# Designing a minibinder for a mycobacterial phasin domain-containing protein

The target was a phasin domain-containing protein from Mycobacterium.

Target sequence: MTRGAEERTPPSQPTLSSITAMQQWWSATQDDFNDMQKSAGDVQQAMTIFRPGALAAACQQVHDSAEVGLQSHLPSPDAELTAEIHAAIEDYHSAAHMCLAVAAGSPVDYDGEFLSSMSQADKHLRAARDIVKRTLSSI

Starting binder sequence: RPREALERMSGLQRYFLLGRELFRYVEERAPEGEDSEEVAERLYARLTPEERAEFLEFRPVRHRPTVVSPEELAERERAAREYIREIFER

A model of the two together, with the target as the first chain:
């Protein structure tokens, strides 16, 4: 018998079965998740050291890590986690598209949208890792 | 004036145009037998922090994307070339 159906408090405590599902999902996903983080870091490094060829290669890897790597593991066992990863993938895809287009000579001036998309994607990916950590640490 | 045209470029476009023009500058002048990428890296490493900031202006600016006309793009390419010459031949 439940009360307050209109305004449920979103974070409910994980059940044992949901913790097990997360453990299995994370075991299958972790390498691609870490590759996504590494690929994003390689973009930041290439921008810092002024290596245009390395930046283009890193942007290609961001695209592949998002669209081939992480995408293959959705949906996750947790709806909030799925939403964060999906948002990260969309933002990484947008950033990679802008970077690769300009590297190939596109006349489009994207201004600050490339860095904004990378920043938002990184934020979503950090939020996703926090959900995994929180769920797996509830034992 | 090269700096004015550089200020009109986004960080991403600026990065790739300056990169191409630096590589071209080095290829035209590099001593025989030297790797152009290594020479370009050495030239870039000589820049002061302030000079690097002009190259790597990636600070986020919230604007909508625009398509740059062929004439404006050619002007930006010329500005990048002139800036590379100015900064490395001083």
């Amino acid at each position: 018998m439940t009360r307050g159906a209109e305004e449920r408090t979103p974070p409910s405590q994980p059940t044992l079965s949901s913790i097990t599902a997360m453990q299995q999902w994370w075991s299958a996903t972790q390498d691609d998740f870490n590759d996504m983080q590494k690929s994003a870091g390689d973009v930041q490094q290439a921008m810092t050291i002024f290596r245009p060829g390395a930046l283009a290669a890193a942007c290609q890897q961001v695209h592949d890590s998002a669209e081939v790597g992480l995408q293959s593991h959705l949906p996750s066992p947790d709806a909030e986690l799925t939403a964060e990863i999906h948002a990260a993938i969309e933002d990484y895809h947008s950033a990679a598209h802008m970077c690769l287009a300009v590297a190939a000579g596109s006349p489009v001036d994207y201004d600050g949208e490339f860095l904004s998309s990378m920043s938002q994607a990184d934020k979503h990916l950090r939020a996703a890792r926090d959900i995994v950590k929180r769920t797996l640490s509830s034992i | 004036r090269p700096r004015e045209a550089l200020e009109r470029m986004s960080g991403l476009q600026r990065y790739f145009l300056l990169g191409r023009e630096l590589f071209r500058y080095v290829e035209e002048r590099a001593p025989e037998g030297e790797d152009s990428e290594e020479v370009a890296e050495r030239l870039y490493a000589r820049l002061t922090p302030e000079e690097r900031a002009e190259f790597l202006e990636f600070r986020p600016v919230r604007h909508r994307p625009t398509v740059v006309s062929p004439e404006e793009l050619a002007e930006r390419e010329r500005a990048a070339r002139e800036y590379i010459r100015e900064i490395f031949e001083r």

All structures and effects on binding described here were predicted by computer, not measured in a laboratory.

1. The first variant changed the binder's Leu12 to Phe, Tyr15 to Ile, Leu56 to Pro and Val67 to Ile. Predicted binding was greatly reduced, and the starting design remained the baseline. In helix 2, Leu12 had nestled against target Met98, Cys99, Val102 and Phe114, while Tyr15 had lain against the target's Met47 to Leu55 stretch and hydrogen-bonded to its backbone. Disturbing these anchors was probably costly, but without a reliable model of the complex no single edit could be blamed.

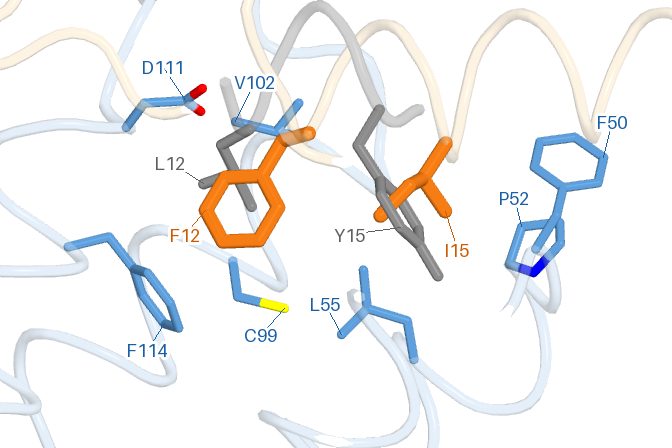
Tyr15 to Ile and Leu12 to Phe near target Phe50, Leu55, Val102 and Phe114, with old side chains gray, new ones orange and target residues blue. Throughout, dashed lines are the polar contacts of just the one model drawn; the text follows the consensus of the predictions, so the two can differ.

2. Ser10 to Glu, Phe58 to Tyr, Val61 to His and Val68 to Thr weakened the modelled interaction. Ser10 had hydrogen-bonded to target Asp109; glutamate lost that bond and put a negative charge beside target Asp111, a likely repulsion. Tyr58 kept the loop's contact with target Leu115 but lost Met47. An added hydrogen bond from Thr68 to the backbone of target Pro107 evidently did not compensate.

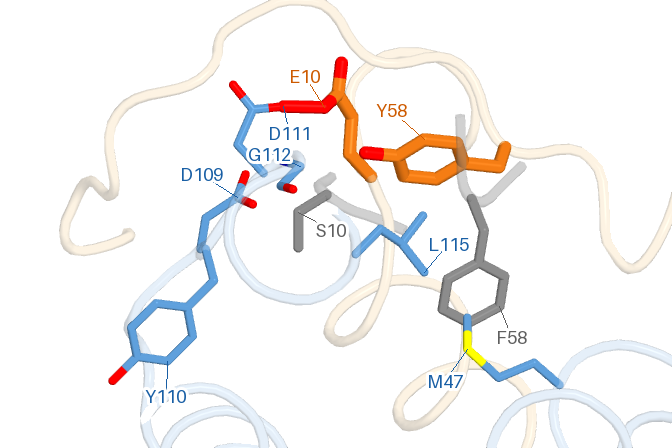
Ser10 to Glu and Phe58 to Tyr, with target Met47, Asp109, Asp111 and Leu115.

3. With Leu12 to Tyr, Gly19 to Lys, Arg59 to Asn and Val67 to Trp, predicted binding fell sharply. The binder could no longer be placed with confidence. Only Leu12 had made substantial contact, so a large, polar-tipped ring may have fitted its hydrophobic site poorly, although lysine could also have crowded target Phe50 and Pro52.

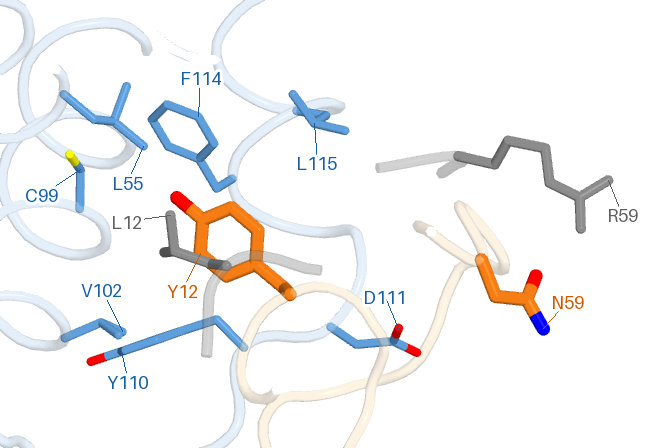
Leu12 to Tyr and Arg59 to Asn, with target Cys99, Val102, Phe114 and Leu115.

4. Thr66 to Arg alone was predicted to strengthen binding and gave a new baseline. Both residues made the same backbone-to-backbone hydrogen bond from the binder's long loop to target Asp109, so the contacts did not explain the gain. A positive charge may simply have suited the acidic surroundings of target Asp109, Asp111 and Glu113.

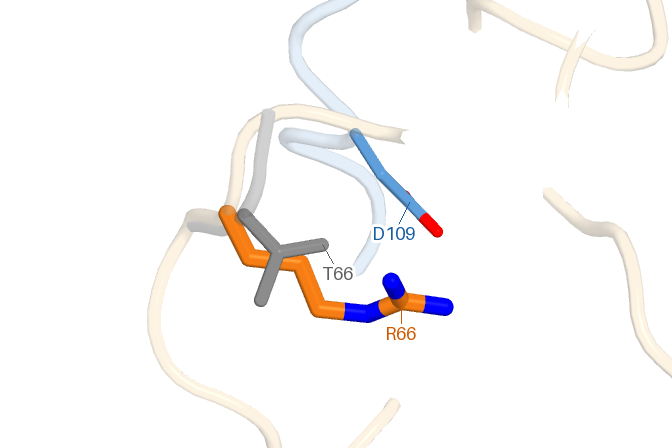
Thr66 to Arg beside target Asp109.

5. Gln13 to Ala, Tyr15 to Gln, Pro60 to Val and Arg66 to Glu made the modelled interaction much weaker. Gln15 still touched target Leu55 and found the backbone of Met47, but gave up the ring's contacts with Phe50, Arg51 and Pro52. Its binder neighbours Leu12, Phe16 and Leu18 each lost some packing too. Glu66 kept the backbone bond but brought negative charge to an acidic region, possibly adding to the loss.

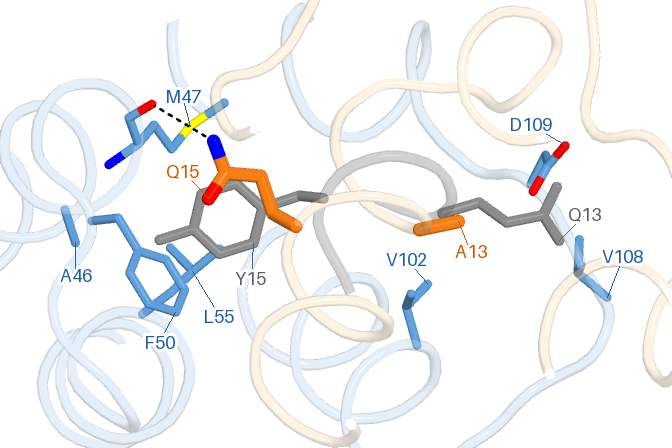
Tyr15 to Gln and Gln13 to Ala, with target Met47, Phe50, Leu55 and Val102.

6. The next variant combined Ser10 to Asn, Tyr15 to Met, Phe16 to Gln and Arg20 to Gln. It was predicted to weaken binding severely, and no dependable complex emerged. Phe16 had bridged two parts of the target, Pro52 and Leu55 on one side and Cys99, Val102 and Ala103 on the other. Removing its ring along with that of Tyr15 probably stripped out the hydrophobic centre of the interface.

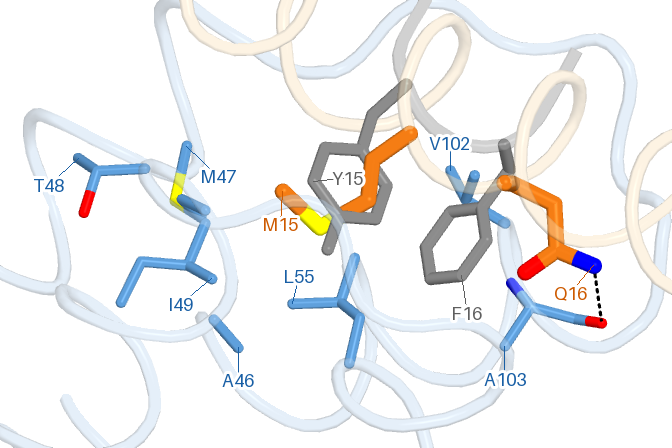
Tyr15 to Met and Phe16 to Gln, with target Met47, Leu55, Val102 and Ala103.

7. Phe55 to His and Leu73 to Phe greatly reduced predicted binding. Phe55, in helix 4, had helped enclose target Phe50, whereas the more polar histidine made no lasting contact. Phe73 still rested on target Pro107, though the binder's Val67 no longer did. The lost aromatic contact seemed the likelier cause, but the edits were not tested apart.

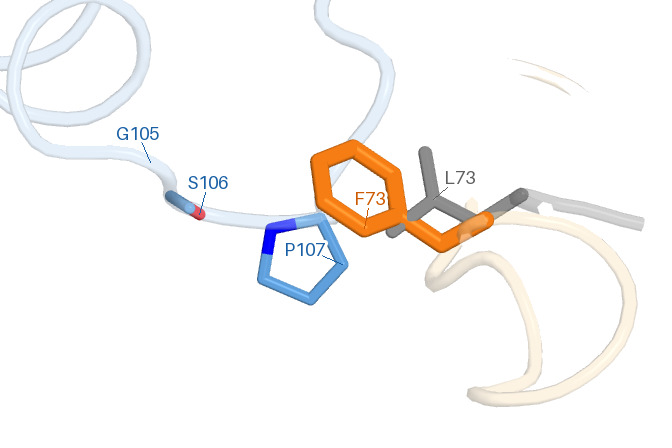
Leu73 to Phe, with target Gly105, Ser106 and Pro107.

8. After Ser10 to Lys, Leu12 to Trp, Pro60 to Met and Arg76 to Tyr, the modelled interaction was far weaker. As with the other aromatic replacements for Leu12, no convincing arrangement was found, suggesting limited room at that site. Tyrosine also could not replace the salt bridge from Arg76, in helix 5, to target Asp109.

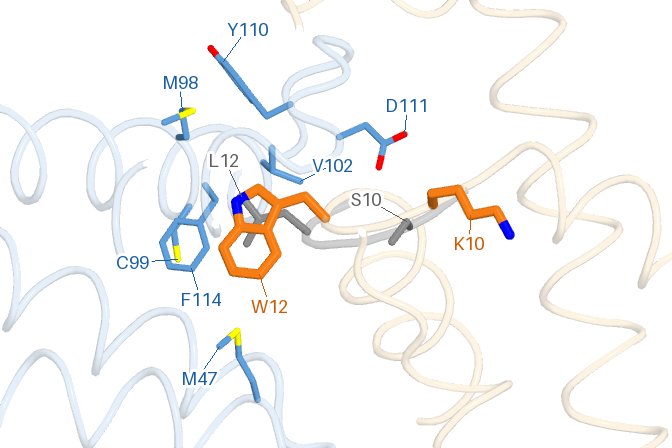
Leu12 to Trp and Ser10 to Lys, with target Met98, Val102, Asp111 and Phe114.

9. Ser10 to Ala, Glu41 to Arg, Phe58 to Arg and Arg85 to Glu were together predicted to weaken binding. Glu41, in helix 3, had formed a salt bridge with target Arg51; arginine kept the contact but turned opposite charges into like ones. Arg58 abandoned the hydrophobic contacts with target Met47 and Phe114. Either loss could have outweighed the new packing of Ala10 on target Asp111.

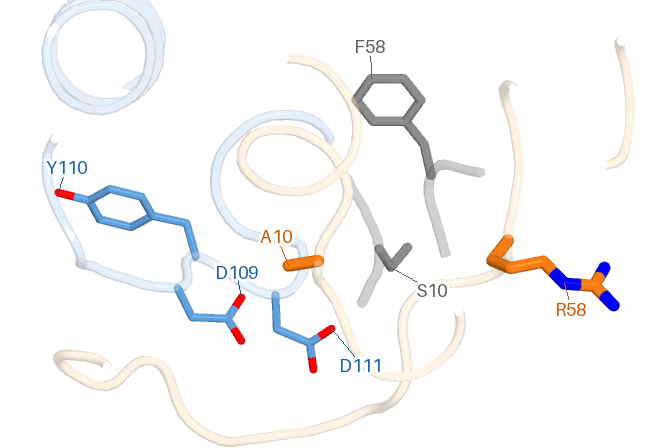
Phe58 to Arg and Ser10 to Ala near target Asp109, Tyr110 and Asp111, with the old binder laid onto the new pose.

10. Tyr44 to Phe and Glu57 to Asp improved predicted binding, and both entered the baseline. Phe44 lay against target Phe50 as tyrosine had, so the hydroxyl appeared dispensable, while position 57 made no persistent contact before or after. Elsewhere, Ser10 gained a backbone hydrogen bond to target Asp109, and Tyr15 lost its bond to target Ala46 and its packing on Arg51. These mixed shifts gave no clear explanation.

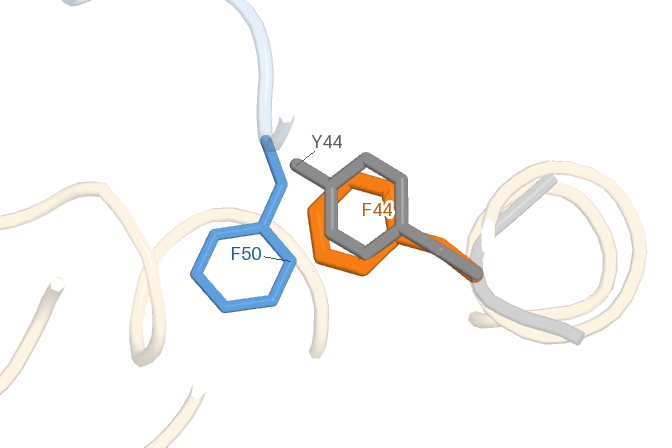
Tyr44 to Phe beside target Phe50.

11. Glu54 to Ile left predicted binding essentially unchanged and was not kept. Neither side chain at this helix 4 position engaged the target, so the added hydrophobic surface had no partner there.

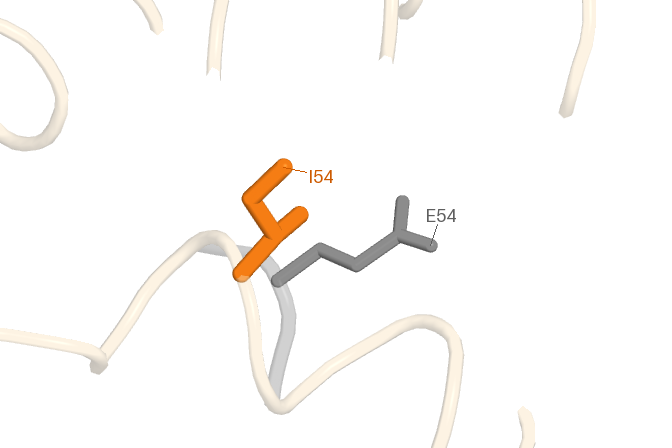
Glu54 to Ile, with no target residue close enough to be drawn.

12. Leu12 to Val, Phe16 to Trp, Leu22 to Ile and Pro60 to Lys weakened the modelled interaction considerably. The shorter Val12 reached target Val102 and Phe114 but not Met98 or Cys99. Trp16 picked up target Ala56 yet also lost Cys99, while Ile22 stayed on Phe50. Taken with the aromatic variants, this suggested that leucine was about the best size for position 12, although it was never changed alone.

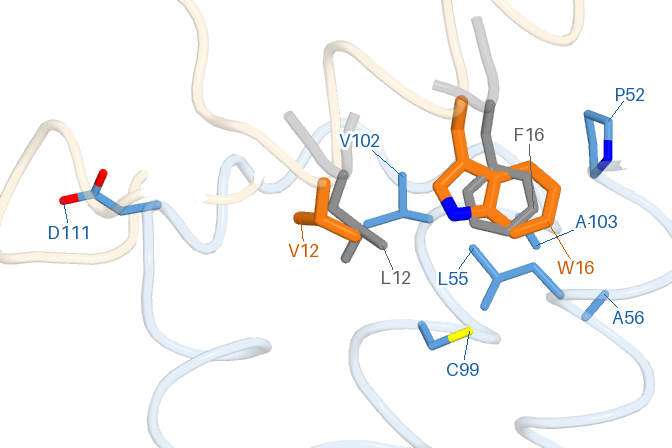
Phe16 to Trp and Leu12 to Val, with target Pro52, Leu55, Ala56, Cys99 and Val102.

13. Arg62 to Asn and Pro65 to His made little difference to predicted binding, so the baseline stood. Asn62 gained a backbone hydrogen bond to target Asp111, and His65 kept proline's packing on target Tyr110 and Glu113 while hydrogen-bonding to the latter. Such bonds may have bought little because they competed with water, or losing the arginine's charge may have offset them.

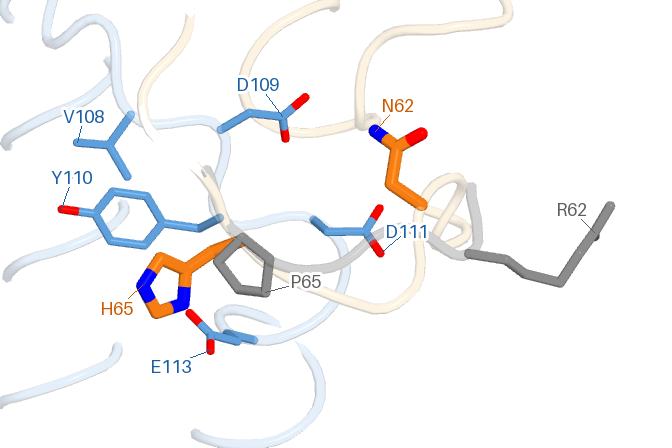
Pro65 to His and Arg62 to Asn, with target Tyr110, Asp111 and Glu113.

14. With Tyr15 to Phe and His63 to Asp, the modelled interaction stayed about the same, and neither edit was retained. Phe15 lost the hydrogen bonds to the backbone of target Ile49 and Arg51 but kept its packing on Phe50, Pro52 and Leu55. Since every variant without a ring here had fared badly, the ring probably mattered more than the hydroxyl. Asp63 brought a like charge near target Asp111, perhaps balanced by new contacts from the binder's Pro60 and Arg64.

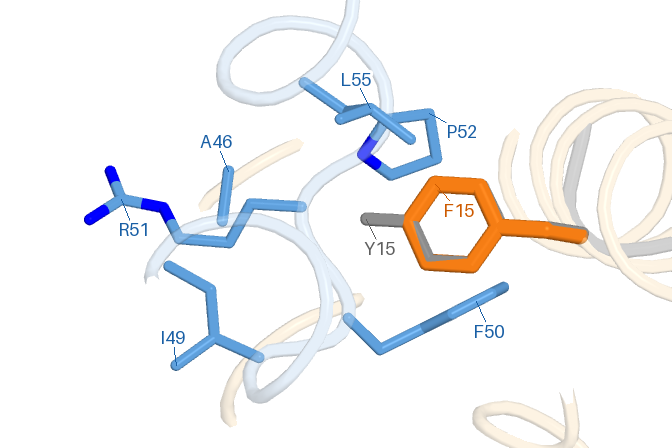
Tyr15 to Phe, with target Ile49, Phe50, Arg51, Pro52 and Leu55.

15. Leu18 to Phe, Glu37 to Met, Leu56 to Ala and Arg76 to Ile were predicted to weaken binding markedly. Leu56 had covered target Thr48, Ile49 and Phe50, a stretch that alanine only grazed. Ile76 lost the salt bridge to target Asp109, and Ser10 lost its hydrogen bonds to the same residue. These losses apparently outweighed a new contact between Met37 and target Pro52; Phe18 stayed on Phe50.

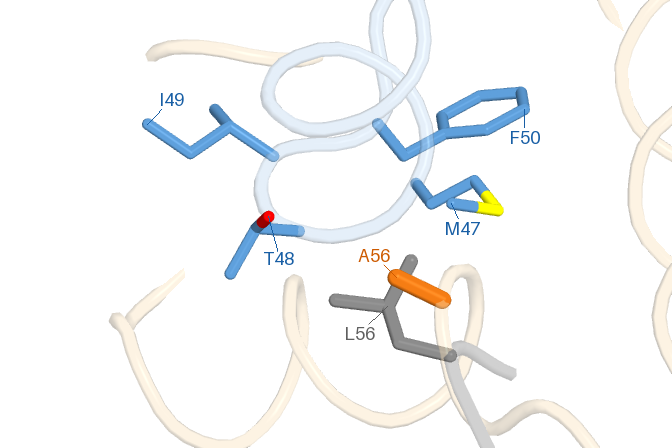
Leu56 to Ala, with target Met47, Thr48, Ile49 and Phe50.

16. Glu7 to Arg, Ser10 to Gly, Gln13 to Met and Val61 to Leu made the modelled interaction stronger, and this variant became the baseline. Gln13 had only brushed the target, whereas Met13 packed against its Pro107 and Asp109, and Tyr15 regained its packing on target Arg51. Gly10 gave up serine's side-chain contacts but kept the backbone bond to target Asp109, as Leu61 kept its own to Asp111. Arg7 made no stable contact. Methionine's packing was a plausible contributor, but no variant isolated it.

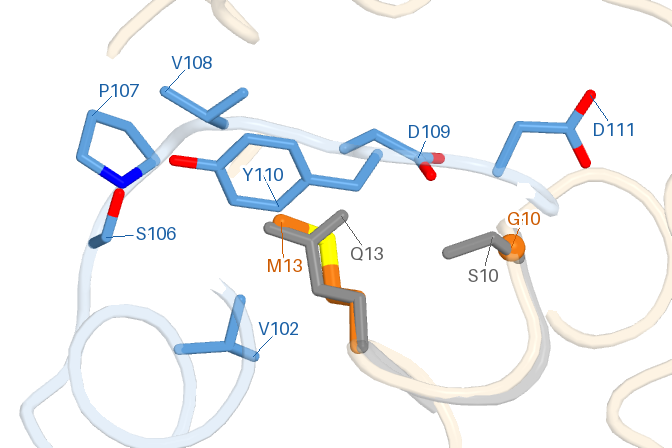
Gln13 to Met and Ser10 to Gly, with target Val102, Pro107, Asp109 and Asp111.

17. Glu37 to Ser had no appreciable effect on predicted binding and was not carried forward. Although this helix 3 position lay near target Arg51, neither residue held a contact with the target.

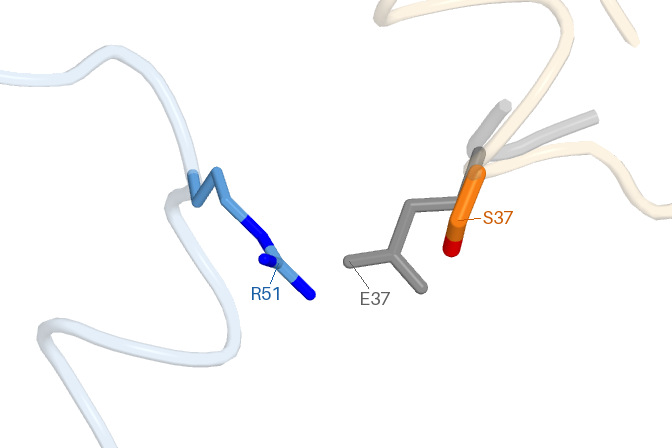
Glu37 to Ser near target Arg51.

The best design was variant 16, which had a confidently modelled interface and was predicted to bind far more strongly than the starting design. It carried Glu7 to Arg, Ser10 to Gly, Gln13 to Met, Tyr44 to Phe, Glu57 to Asp, Val61 to Leu and Thr66 to Arg.

Final binder sequence: RPREALRRMGGLMRYFLLGRELFRYVEERAPEGEDSEEVAERLFARLTPEERAEFLDFRPLRHRPRVVSPEELAERERAAREYIREIFER

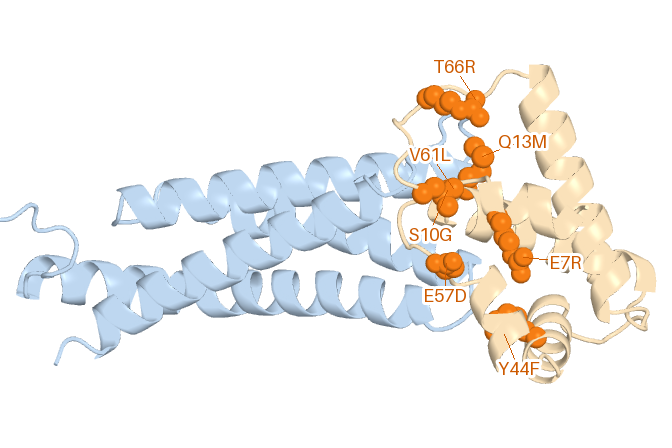
The whole final complex, with the target pale blue, the binder pale orange and side chains that differ from the start as orange spheres.

For this target, the predictions favored a closely fitted hydrophobic centre on binder helix 2: leucine at 12 against target Met98, Cys99, Val102 and Phe114, tyrosine or phenylalanine at 15, and phenylalanine at 16. They favored enclosing target Phe50 with the binder's Leu18, Leu22, Phe44, Phe55 and Leu56, with Phe58 on target Met47 and Met13 on target Pro107. Around this centre, the preferred design paired binder Glu41 with target Arg51 and binder Arg76 with target Asp109. Its long loop made backbone hydrogen bonds to target Pro107, Asp109 and Asp111, with arginine preferred to threonine at 66.

The changes to avoid, inferred mostly from combined edits, were resizing Leu12 or Phe16, removing the ring at 15, putting small or polar residues at 55, 56 or 58, and breaking either salt bridge. Added negative charge near the target's acidic loop never came with a predicted gain.